Single mutations in a minibinder against YxaF

The binder covered a largely helical surface of YxaF, a putative bacterial transcriptional regulator of the helix-turn-helix type. Much of this surface lay along one stretch of the target, where aspartates and glutamates flanked a leucine, a tryptophan and a pair of histidines. The binder also reached residues near the target's N terminus and a few further along the chain. All structures and outcomes described here were computed, and none was measured in an experiment.

The target sequence, which may be one domain of the protein, was: MSDRHDVVPILAGVFRDHGFDGSSLAVISRCTGLGKGSLYHYFPRGKQEMAEAVLDDVELWFHHNVFEPLRHGDDAASTTHDMFEQTARYFRSNRLVCLFGAFTLGLERATFSSRVATHFTQWIEALTPVLQRLGHGDSAAELAEEIVAGIQGALVLARAFDDATRFDRVLARLEASAARVSAGVHA

The starting binder, 63 residues long, was: MKKFNLRPLDNKEHRKLARILFKYAKAGDEEGFYRAAEKILPGMDFRKAHPKPFKKMAKRLNR

Predicted complex (target, then binder):
């Protein structure tokens, strides 16, 4: 293991399995194969820096594969579909855990609250103009928030029932909501 | 009409981008980042898509 970037994906798995509070340095050491001295060499500020590095990596993934395509996609329908496809691909490859959601639930939730809020705000704000172009008008921002919240709910339900097909079904319903162009209720 | 050339990255490509971003952000070398990213993952508009991630990571790594 030659640098800190080789460790980050392993750390992400540890935090997904144990949460921030449950990921002691002993657990991290066992999962990474690195002694505590080596961990502090790569991450001098310890577990908080490890978590920050993991969140940076997740933010980069979402920025490239979700947020920028939403901001710059030409066709609103295919842009929306692609967002749902990338979201499904990401979470099925990552134990159906959203670390931004998970990091709001521990003793250290205040530490990460600003980054978590920024992540979800970016998603809602990137999606809203796409939904406006699909024909949702003044309801687009509310629907964007419902979709982003619904994805979190889908993850919670899939884990609670130990049933990944529930994640798929909820996402399919959220996509149907985005694709449906209502006849208008504008007064 | 501007077309934004940004395709999804697979896991291997994402790891390469993350490694390049870290290296150049730690060095404070934004121009080097874009040259390296273009060389390894050609055909993408990294300058347009990634100004914020570089600046955020550089600030975090060099504080």
């Amino acid at each position: 293991m030659s640098d800190r970037h080789d460790v980050v994906p392993i750390l992400a798995g540890v935090f997904r399995d144990h949460g921030f509070d449950g990921s002691s340095l002993a657990v991290i050491s066992r999962c990474t194969g690195l002694g505590k001295g080596s961990l502090y060499h790569y991450f001098p500020r310890g577990k908080q820096e490890m978590a920050e590095a993991v969140l940076d990596d997740v933010e980069l993934w979402f920025h490239h594969n979700v947020f920028e395509p939403l901001r710059h996609g030409d066709d609103a329908a295919s842009t929306t579909h692609d967002m749902f496809e990338q979201t499904a691909r990401y979470f099925r490859s990552n134990r159906l855990v959203c670390l931004f959601g998970a990091f709001t639930l521990g003793l250290e939730r205040a530490t990460f609250s600003s980054r978590v809020a920024t992540h979800f705000t970016q998603w809602i704000e990137a999606l809203t103009p796409v939904l406006q172009r699909l024909g949702h008008g003044d309801s687009a921002a509310e629907l964007a928030e419902e979709i982003v919240a619904g994805i979190q709910g889908a993850l919670v339900l899939a884990r609670a029932f130990d049933d990944a097909t529930r994640f798929d079904r909820v996402l399919a319903r959220l996509e149907a909501s985005a694709a449906r162009v209502s006849a208008g209720v504008h007064a | 009409m501007k077309k934004f050339n940004l395709r999804p990255l697979d896991n291997k490509e994402h790891r390469k981008l993350a490694r390049i971003l870290f290296k150049y952000a730690k060095a404070g070398d934004e121009e080097g980042f874009y040259r390296a990213a273009e060389k390894i993952l050609p055909g993408m508009d990294f300058r347009k898509a990634h100004p914020k991630p570089f600046k955020k990571m550089a600030k975090r790594l060099n504080r």

The binder met the target through its N-terminal loop, helix 1, helix 3 and its C-terminal residue. Each candidate carried one mutation and was compared with the current lead, which at first was the starting binder.

1. The first candidate changed L to Y at position 21, in helix 1 of the binder, where the leucine had packed against target L60. The mutation was predicted to destabilize the complex greatly and was not kept. The binder adopted a different pose, in which Y21 lay against target D6, P9 and I10 and hydrogen-bonded to the backbone of D6. The original leucine pair was a compact hydrophobic contact, and a longer, rigid ring with a polar tip probably could not fit in its place. The new contacts did not make up for the change of pose.

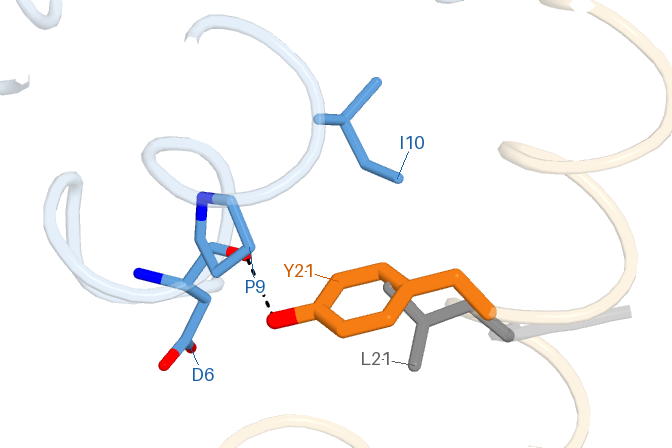
L to Y at binder position 21 with target D6, P9 and I10; in the close-ups the old side chain is gray, the new one orange and the target's residues blue. The close-ups each come from a single predicted structure, whose polar contacts are dashed; the text counts only contacts that most of the models share.

2. In helix 2, A to E at position 36 replaced an alanine that had no steady contact with the target. The prediction was a strongly destabilized complex, and the alanine stayed. No reliable pose emerged for this candidate. Interface contacts did not explain the result, although a larger, charged side chain may have disturbed the packing of the binder's own helices.

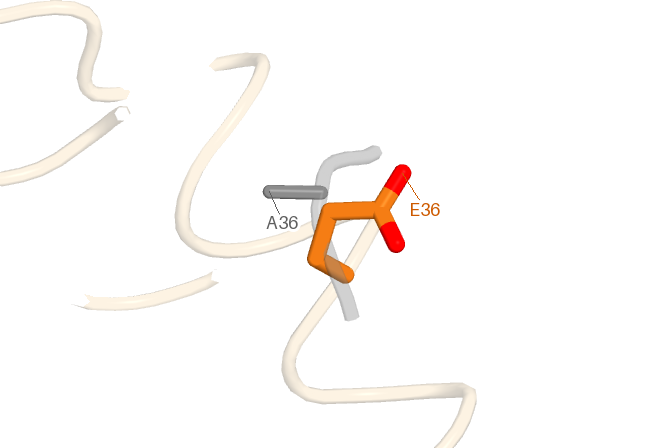
A to E at binder position 36, with no target residue near enough to be drawn.

3. The mutation F to W at position 22 enlarged an aromatic residue of helix 1 that had rested against target R4. It was predicted to destabilize the complex severely and was discarded. The binder could no longer be placed on the target with confidence. Tryptophan kept the aromatic character of the position, so the likelier difficulty was the size and shape of its double ring.

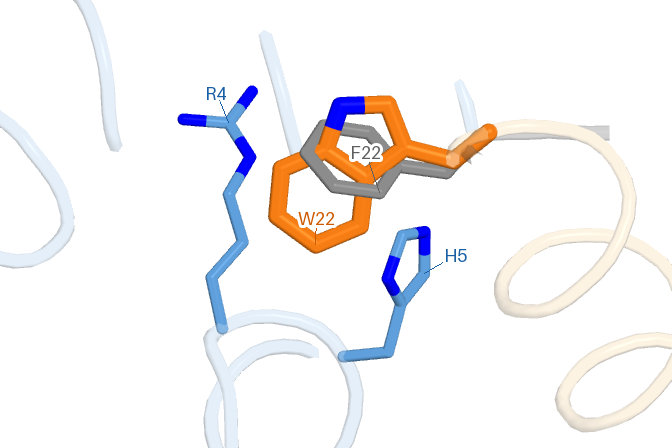
F to W at binder position 22, shown with target R4 and H5.

4. This candidate carried R to K at position 35, in helix 2, where the arginine made no lasting contact with the target. The exchange was predicted to stabilize the complex, and the candidate became the current lead. K35 likewise stayed clear of the target, but elsewhere binder A49 gained a packing contact with target E68. Because both residues were positively charged and neither belonged to the interface, the benefit was presumably indirect, perhaps a small adjustment in how the helices sat together.

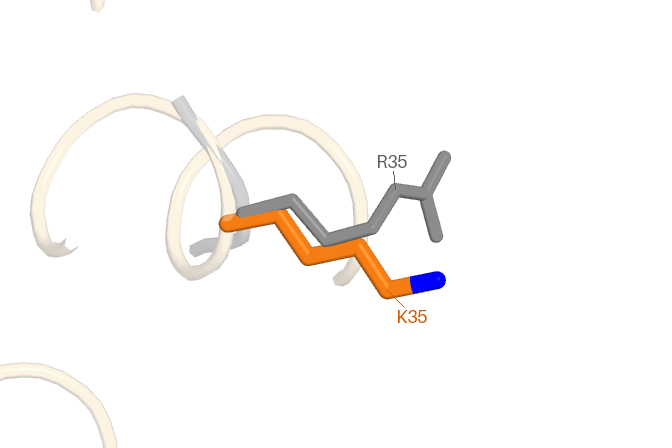
R to K at binder position 35, where no target residue lies close enough to appear.

5. In helix 3, R to F at position 60 removed an arginine that formed a salt bridge with target D56 while lying near the like charge of target R115. A large destabilization was predicted, so the arginine was retained. The candidate gave no dependable pose. Phenylalanine would have relieved any repulsion from R115, but it could not pair with an aspartate. The result suggested that a charge complementary to this acidic part of the target mattered more than the nearby positive charge.

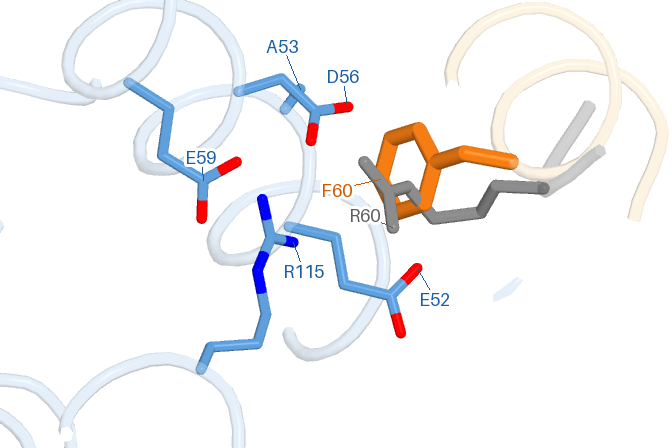
R to F at binder position 60, with target E52, A53, D56, E59 and R115.

6. The next mutation was H to Y at position 50, also in helix 3. The histidine had packed against target H63 and H64 and formed a hydrogen bond with H64. Tyrosine was predicted to stabilize the complex, and it joined K35 in the current lead. Y50 kept a hydrogen bond to target H64 and the packing against H63, and it now reached L60 as well. The longer side chain probably helped by covering part of the hydrophobic leucine while still offering the histidine a polar partner.

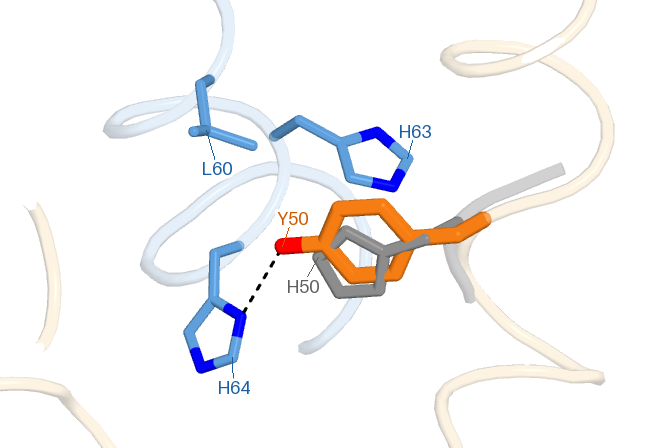
H to Y at binder position 50, alongside target L60, H63 and H64.

7. One turn further along helix 3, P to F at position 53 replaced a proline whose only target contact was H63. The complex was predicted to be stabilized, and the current lead now carried K35, Y50 and F53. The phenylalanine packed against target E59, L60 and H63. Binder F22 also changed partners, leaving target R4 for D56, D57 and L60. The ring at position 53 apparently filled space that proline could not reach, enlarging a hydrophobic cluster around target L60. Removing a proline may also have eased the geometry of the helix.

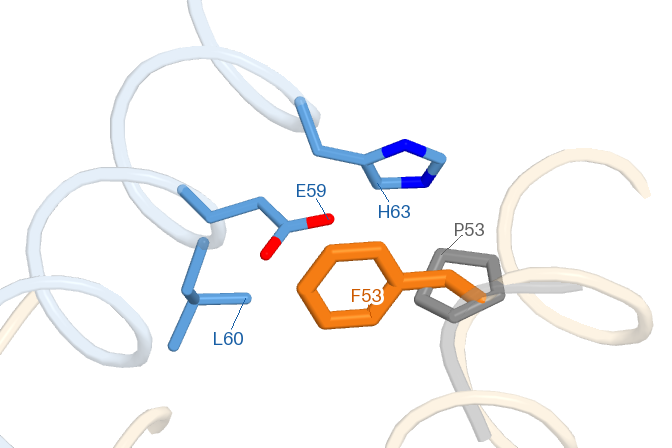
P to F at binder position 53, with target E59, L60 and H63.

8. In helix 1, H to A at position 14 cut back a histidine that hydrogen-bonded to target D57 and packed against D57, L60 and W61. This was predicted to destabilize the complex substantially, and the current lead was unchanged. No trustworthy arrangement of the two chains was found. A methyl group could neither form the hydrogen bond nor fill the space of the ring, and this candidate alone could not show which loss mattered more.

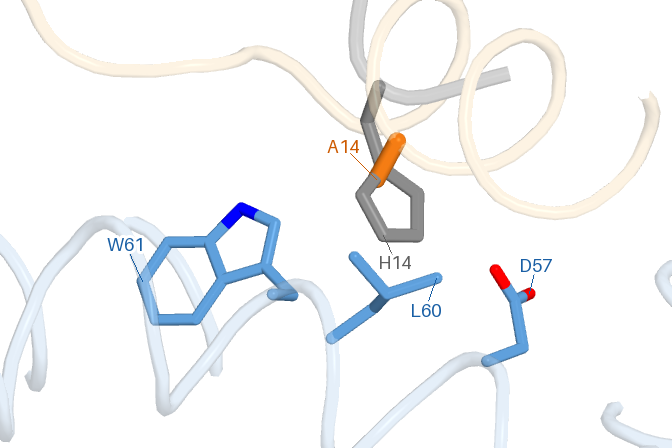
H to A at binder position 14, shown with target D57, L60 and W61.

9. The mutation L to F at position 9 lay in the binder's N-terminal loop. The leucine had packed against target H64, and its backbone formed hydrogen bonds with target N65 and R89. Phenylalanine was predicted to destabilize the complex sharply and was not carried forward. The modelled pose became uncertain. Although the mutation left the backbone groups intact, a bulkier side chain could have pushed the loop out of position, spoiling hydrogen bonds that depended on a close approach.

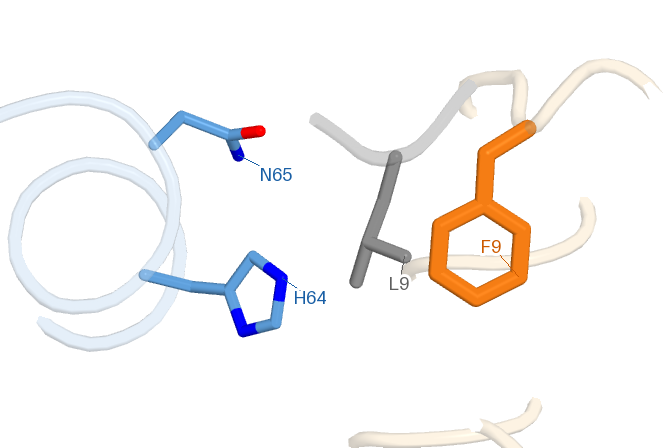
L to F at binder position 9, next to target H64 and N65.

10. Another candidate introduced R to I at position 19, in helix 1, where the arginine lay against target S2. The predicted effect was a major destabilization, and the arginine remained. The binder had no well-defined placement on the target. The single lost contact did not readily explain so large a change. A short, branched hydrophobic residue may have been poorly suited to the polar surroundings of the target's N terminus, or to the binder's own helix.

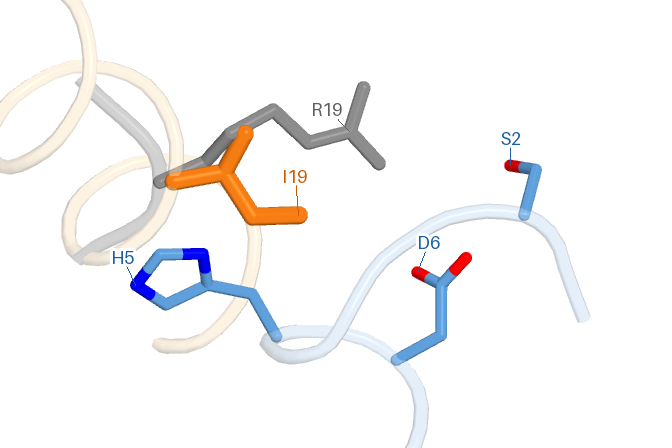
R to I at binder position 19, with target S2, H5 and D6.

11. The mutation F to K at position 22 returned to the phenylalanine of helix 1, which in the current lead packed against target D56, D57 and L60. Lysine was predicted to destabilize the complex heavily and was rejected. No convincing pose resulted, even though two target aspartates were available as possible charge partners. Together with the earlier tryptophan candidate, this suggested that the position depended on a close nonpolar fit, which neither a larger ring nor a flexible charged chain could reproduce.

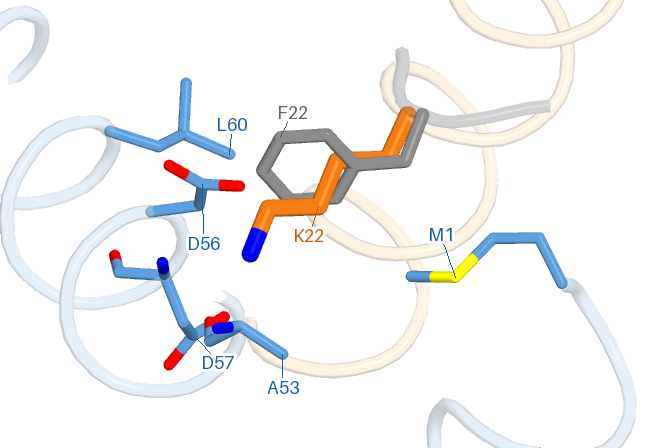
F to K at binder position 22, with target M1, A53, D56, D57 and L60.

12. In the N-terminal loop, F to Y at position 4 added a hydroxyl group to a ring that packed against target E68 and H72. The mutation was predicted to leave the stability of the complex essentially unchanged, and the current lead kept its phenylalanine. Y4 still lay against target H72 and now hydrogen-bonded to E68. At this edge of the interface, the new bond probably only replaced interactions that the hydroxyl and the glutamate would otherwise have made with water.

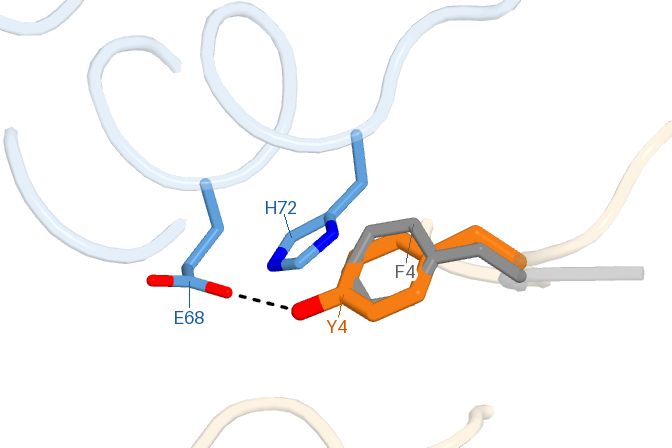
F to Y at binder position 4, beside target E68 and H72.

13. This candidate made the change M to L at position 57, in helix 3, where the methionine packed against target D56. The complex was predicted to be greatly destabilized, so methionine was kept. The calculation did not settle on a credible pose. The two residues were similar in size and both hydrophobic, which pointed to shape as the cause. The flexible, unbranched methionine may have fitted a narrow space that could not accept a branched leucine.

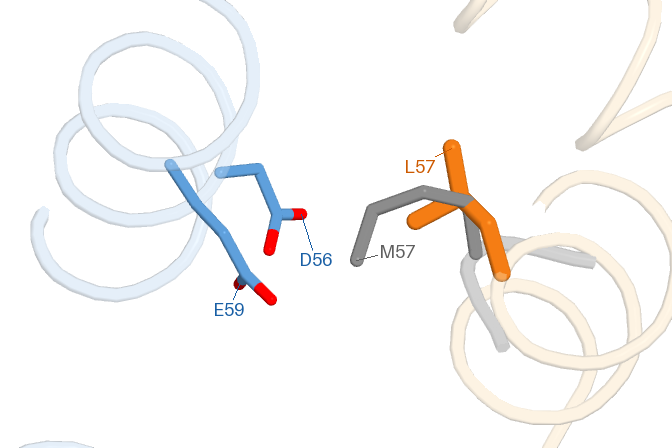
M to L at binder position 57, shown with target D56 and E59.

14. The mutation H to F at position 14 placed a different ring at the helix 1 site where histidine hydrogen-bonded to target D57 and packed against D57, L60 and W61. A severe destabilization was predicted, and the histidine was retained. As with alanine, the pose could not be established reliably. Phenylalanine supplied a ring but no hydrogen-bonding group, so the two candidates together implicated the bond to target D57. The slightly greater bulk of phenylalanine may also have contributed.

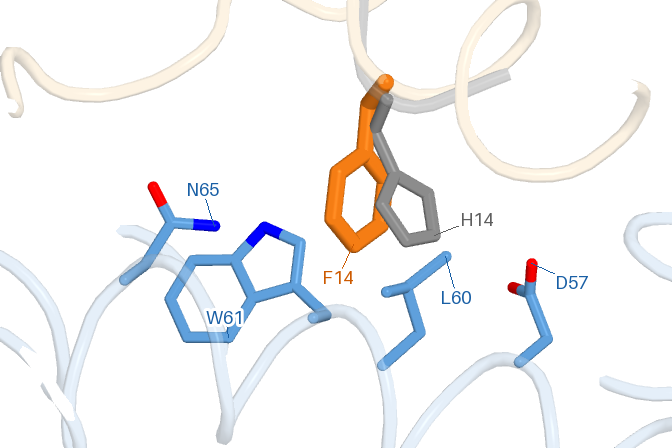
H to F at binder position 14, with target D57, L60, W61 and N65.

15. In helix 3, A to Y at position 49 enlarged an alanine that packed against target E68 and hydrogen-bonded through its backbone to target H63. The mutation was predicted to destabilize the complex markedly and was dropped. The binder moved to another pose, with Y49 against target W61, Y90 and S93. The backbone bond had probably required this part of the helix to sit close to the target, leaving no room for a large side chain.

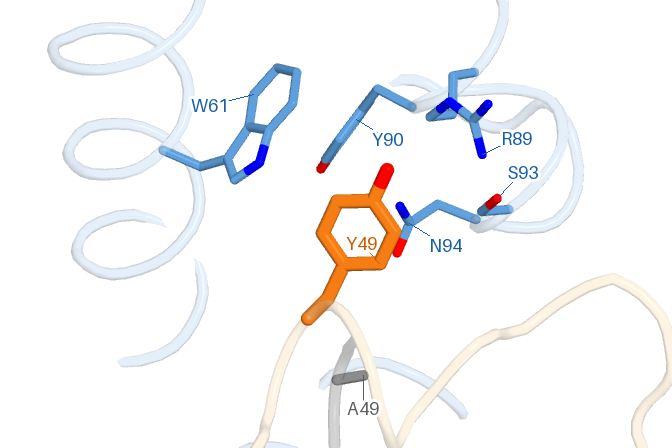
A to Y at binder position 49, with target W61, R89, Y90, S93 and N94.

16. The mutation F to Y at position 53 added a hydroxyl to the helix 3 ring that packed against target E59, L60 and H63. It was predicted to destabilize the complex strongly, and F53 stayed in the current lead. No pose could be assigned with confidence. The site had favored phenylalanine over proline, but it apparently had no room, or no suitable partner, for a polar group at the tip of the ring. The same substitution had been tolerated at binder position 4, where the hydroxyl found a glutamate.

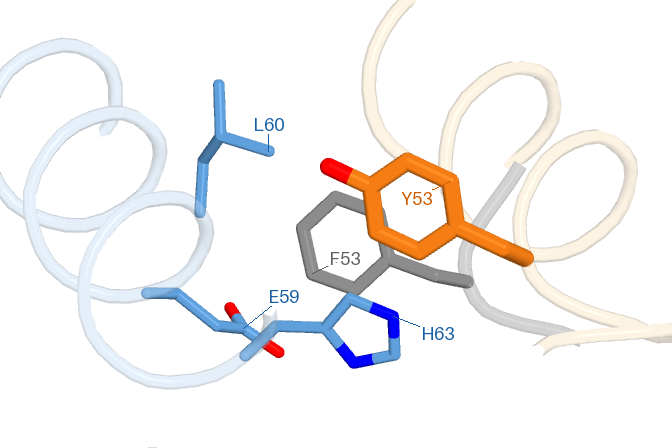
F to Y at binder position 53, alongside target E59, L60 and H63.

17. Near the end of helix 3, L to E at position 61 replaced a leucine that only grazed target R4 and D56. The prediction showed no appreciable change in the stability of the complex, and the mutation was not adopted. E61 formed a salt bridge with target R4 and a hydrogen bond with H5, but it also lay near the like charge of D56. Meanwhile, binder F22 lost its packing against target L60, and binder R60 lost its packing against target R115. The gains and losses probably cancelled.

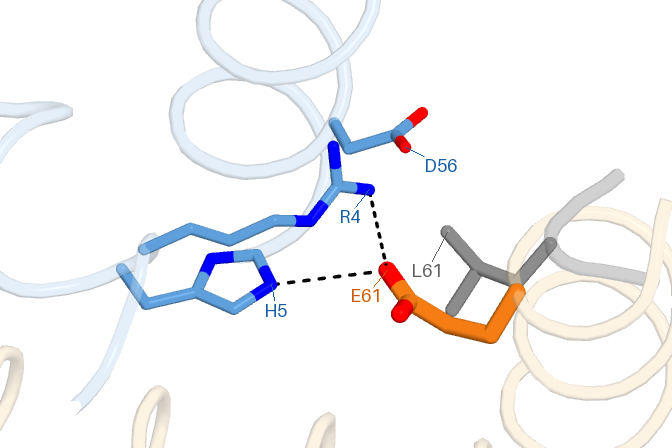
L to E at binder position 61, with target R4, H5 and D56.

The best design overall was candidate 7, which combined R to K at position 35, H to Y at position 50 and P to F at position 53. Together these mutations were predicted to stabilize the complex greatly relative to the starting binder, and the interface was modelled with confidence.

Its sequence was: MKKFNLRPLDNKEHRKLARILFKYAKAGDEEGFYKAAEKILPGMDFRKAYPKFFKKMAKRLNR

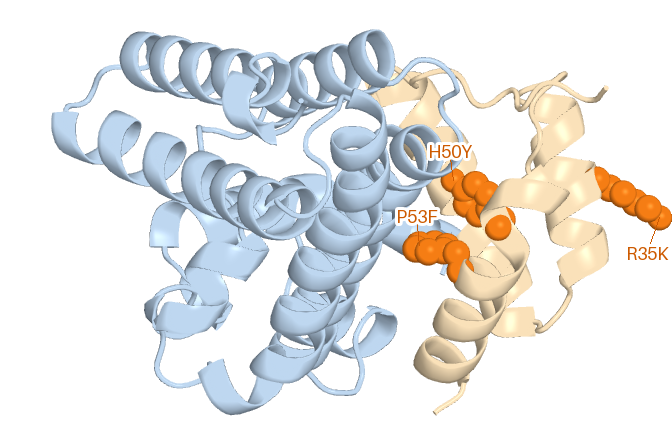
The whole final complex, with the target in pale blue, the binder in pale orange and the side chains that differ from the start as orange spheres.

The predictions favored a binder that enclosed target L60 in closely fitted side chains: leucine at position 21, phenylalanine at 22 and 53, and tyrosine at 50, which also hydrogen-bonded to target H64. Around this center, they favored histidine at binder position 14 to bond with target D57, and methionine at 57 against target D56. Arginine was preferred at binder position 60, where in the final design it paired with target E52, D56 and E59. Leucine at binder position 9 and alanine at 49 were favored over aromatic rings, probably because their backbones had to approach the target closely. Arginine at 19, lysine at 35 and alanine at 36 were also preferred, for reasons the contacts left unclear.

The changes to avoid, on these predictions, were extra bulk at binder positions 9, 21, 22 and 49, a positive charge at 22, a hydroxyl at 53, branching at 57, and loss of the polar side chains at 14 and 60. New polar contacts at the margins, from positions 4 and 61, brought no predicted gain. Larger side chains were favored at 50 and 53, where they extended the packing onto target L60 while keeping hold of the neighboring histidines.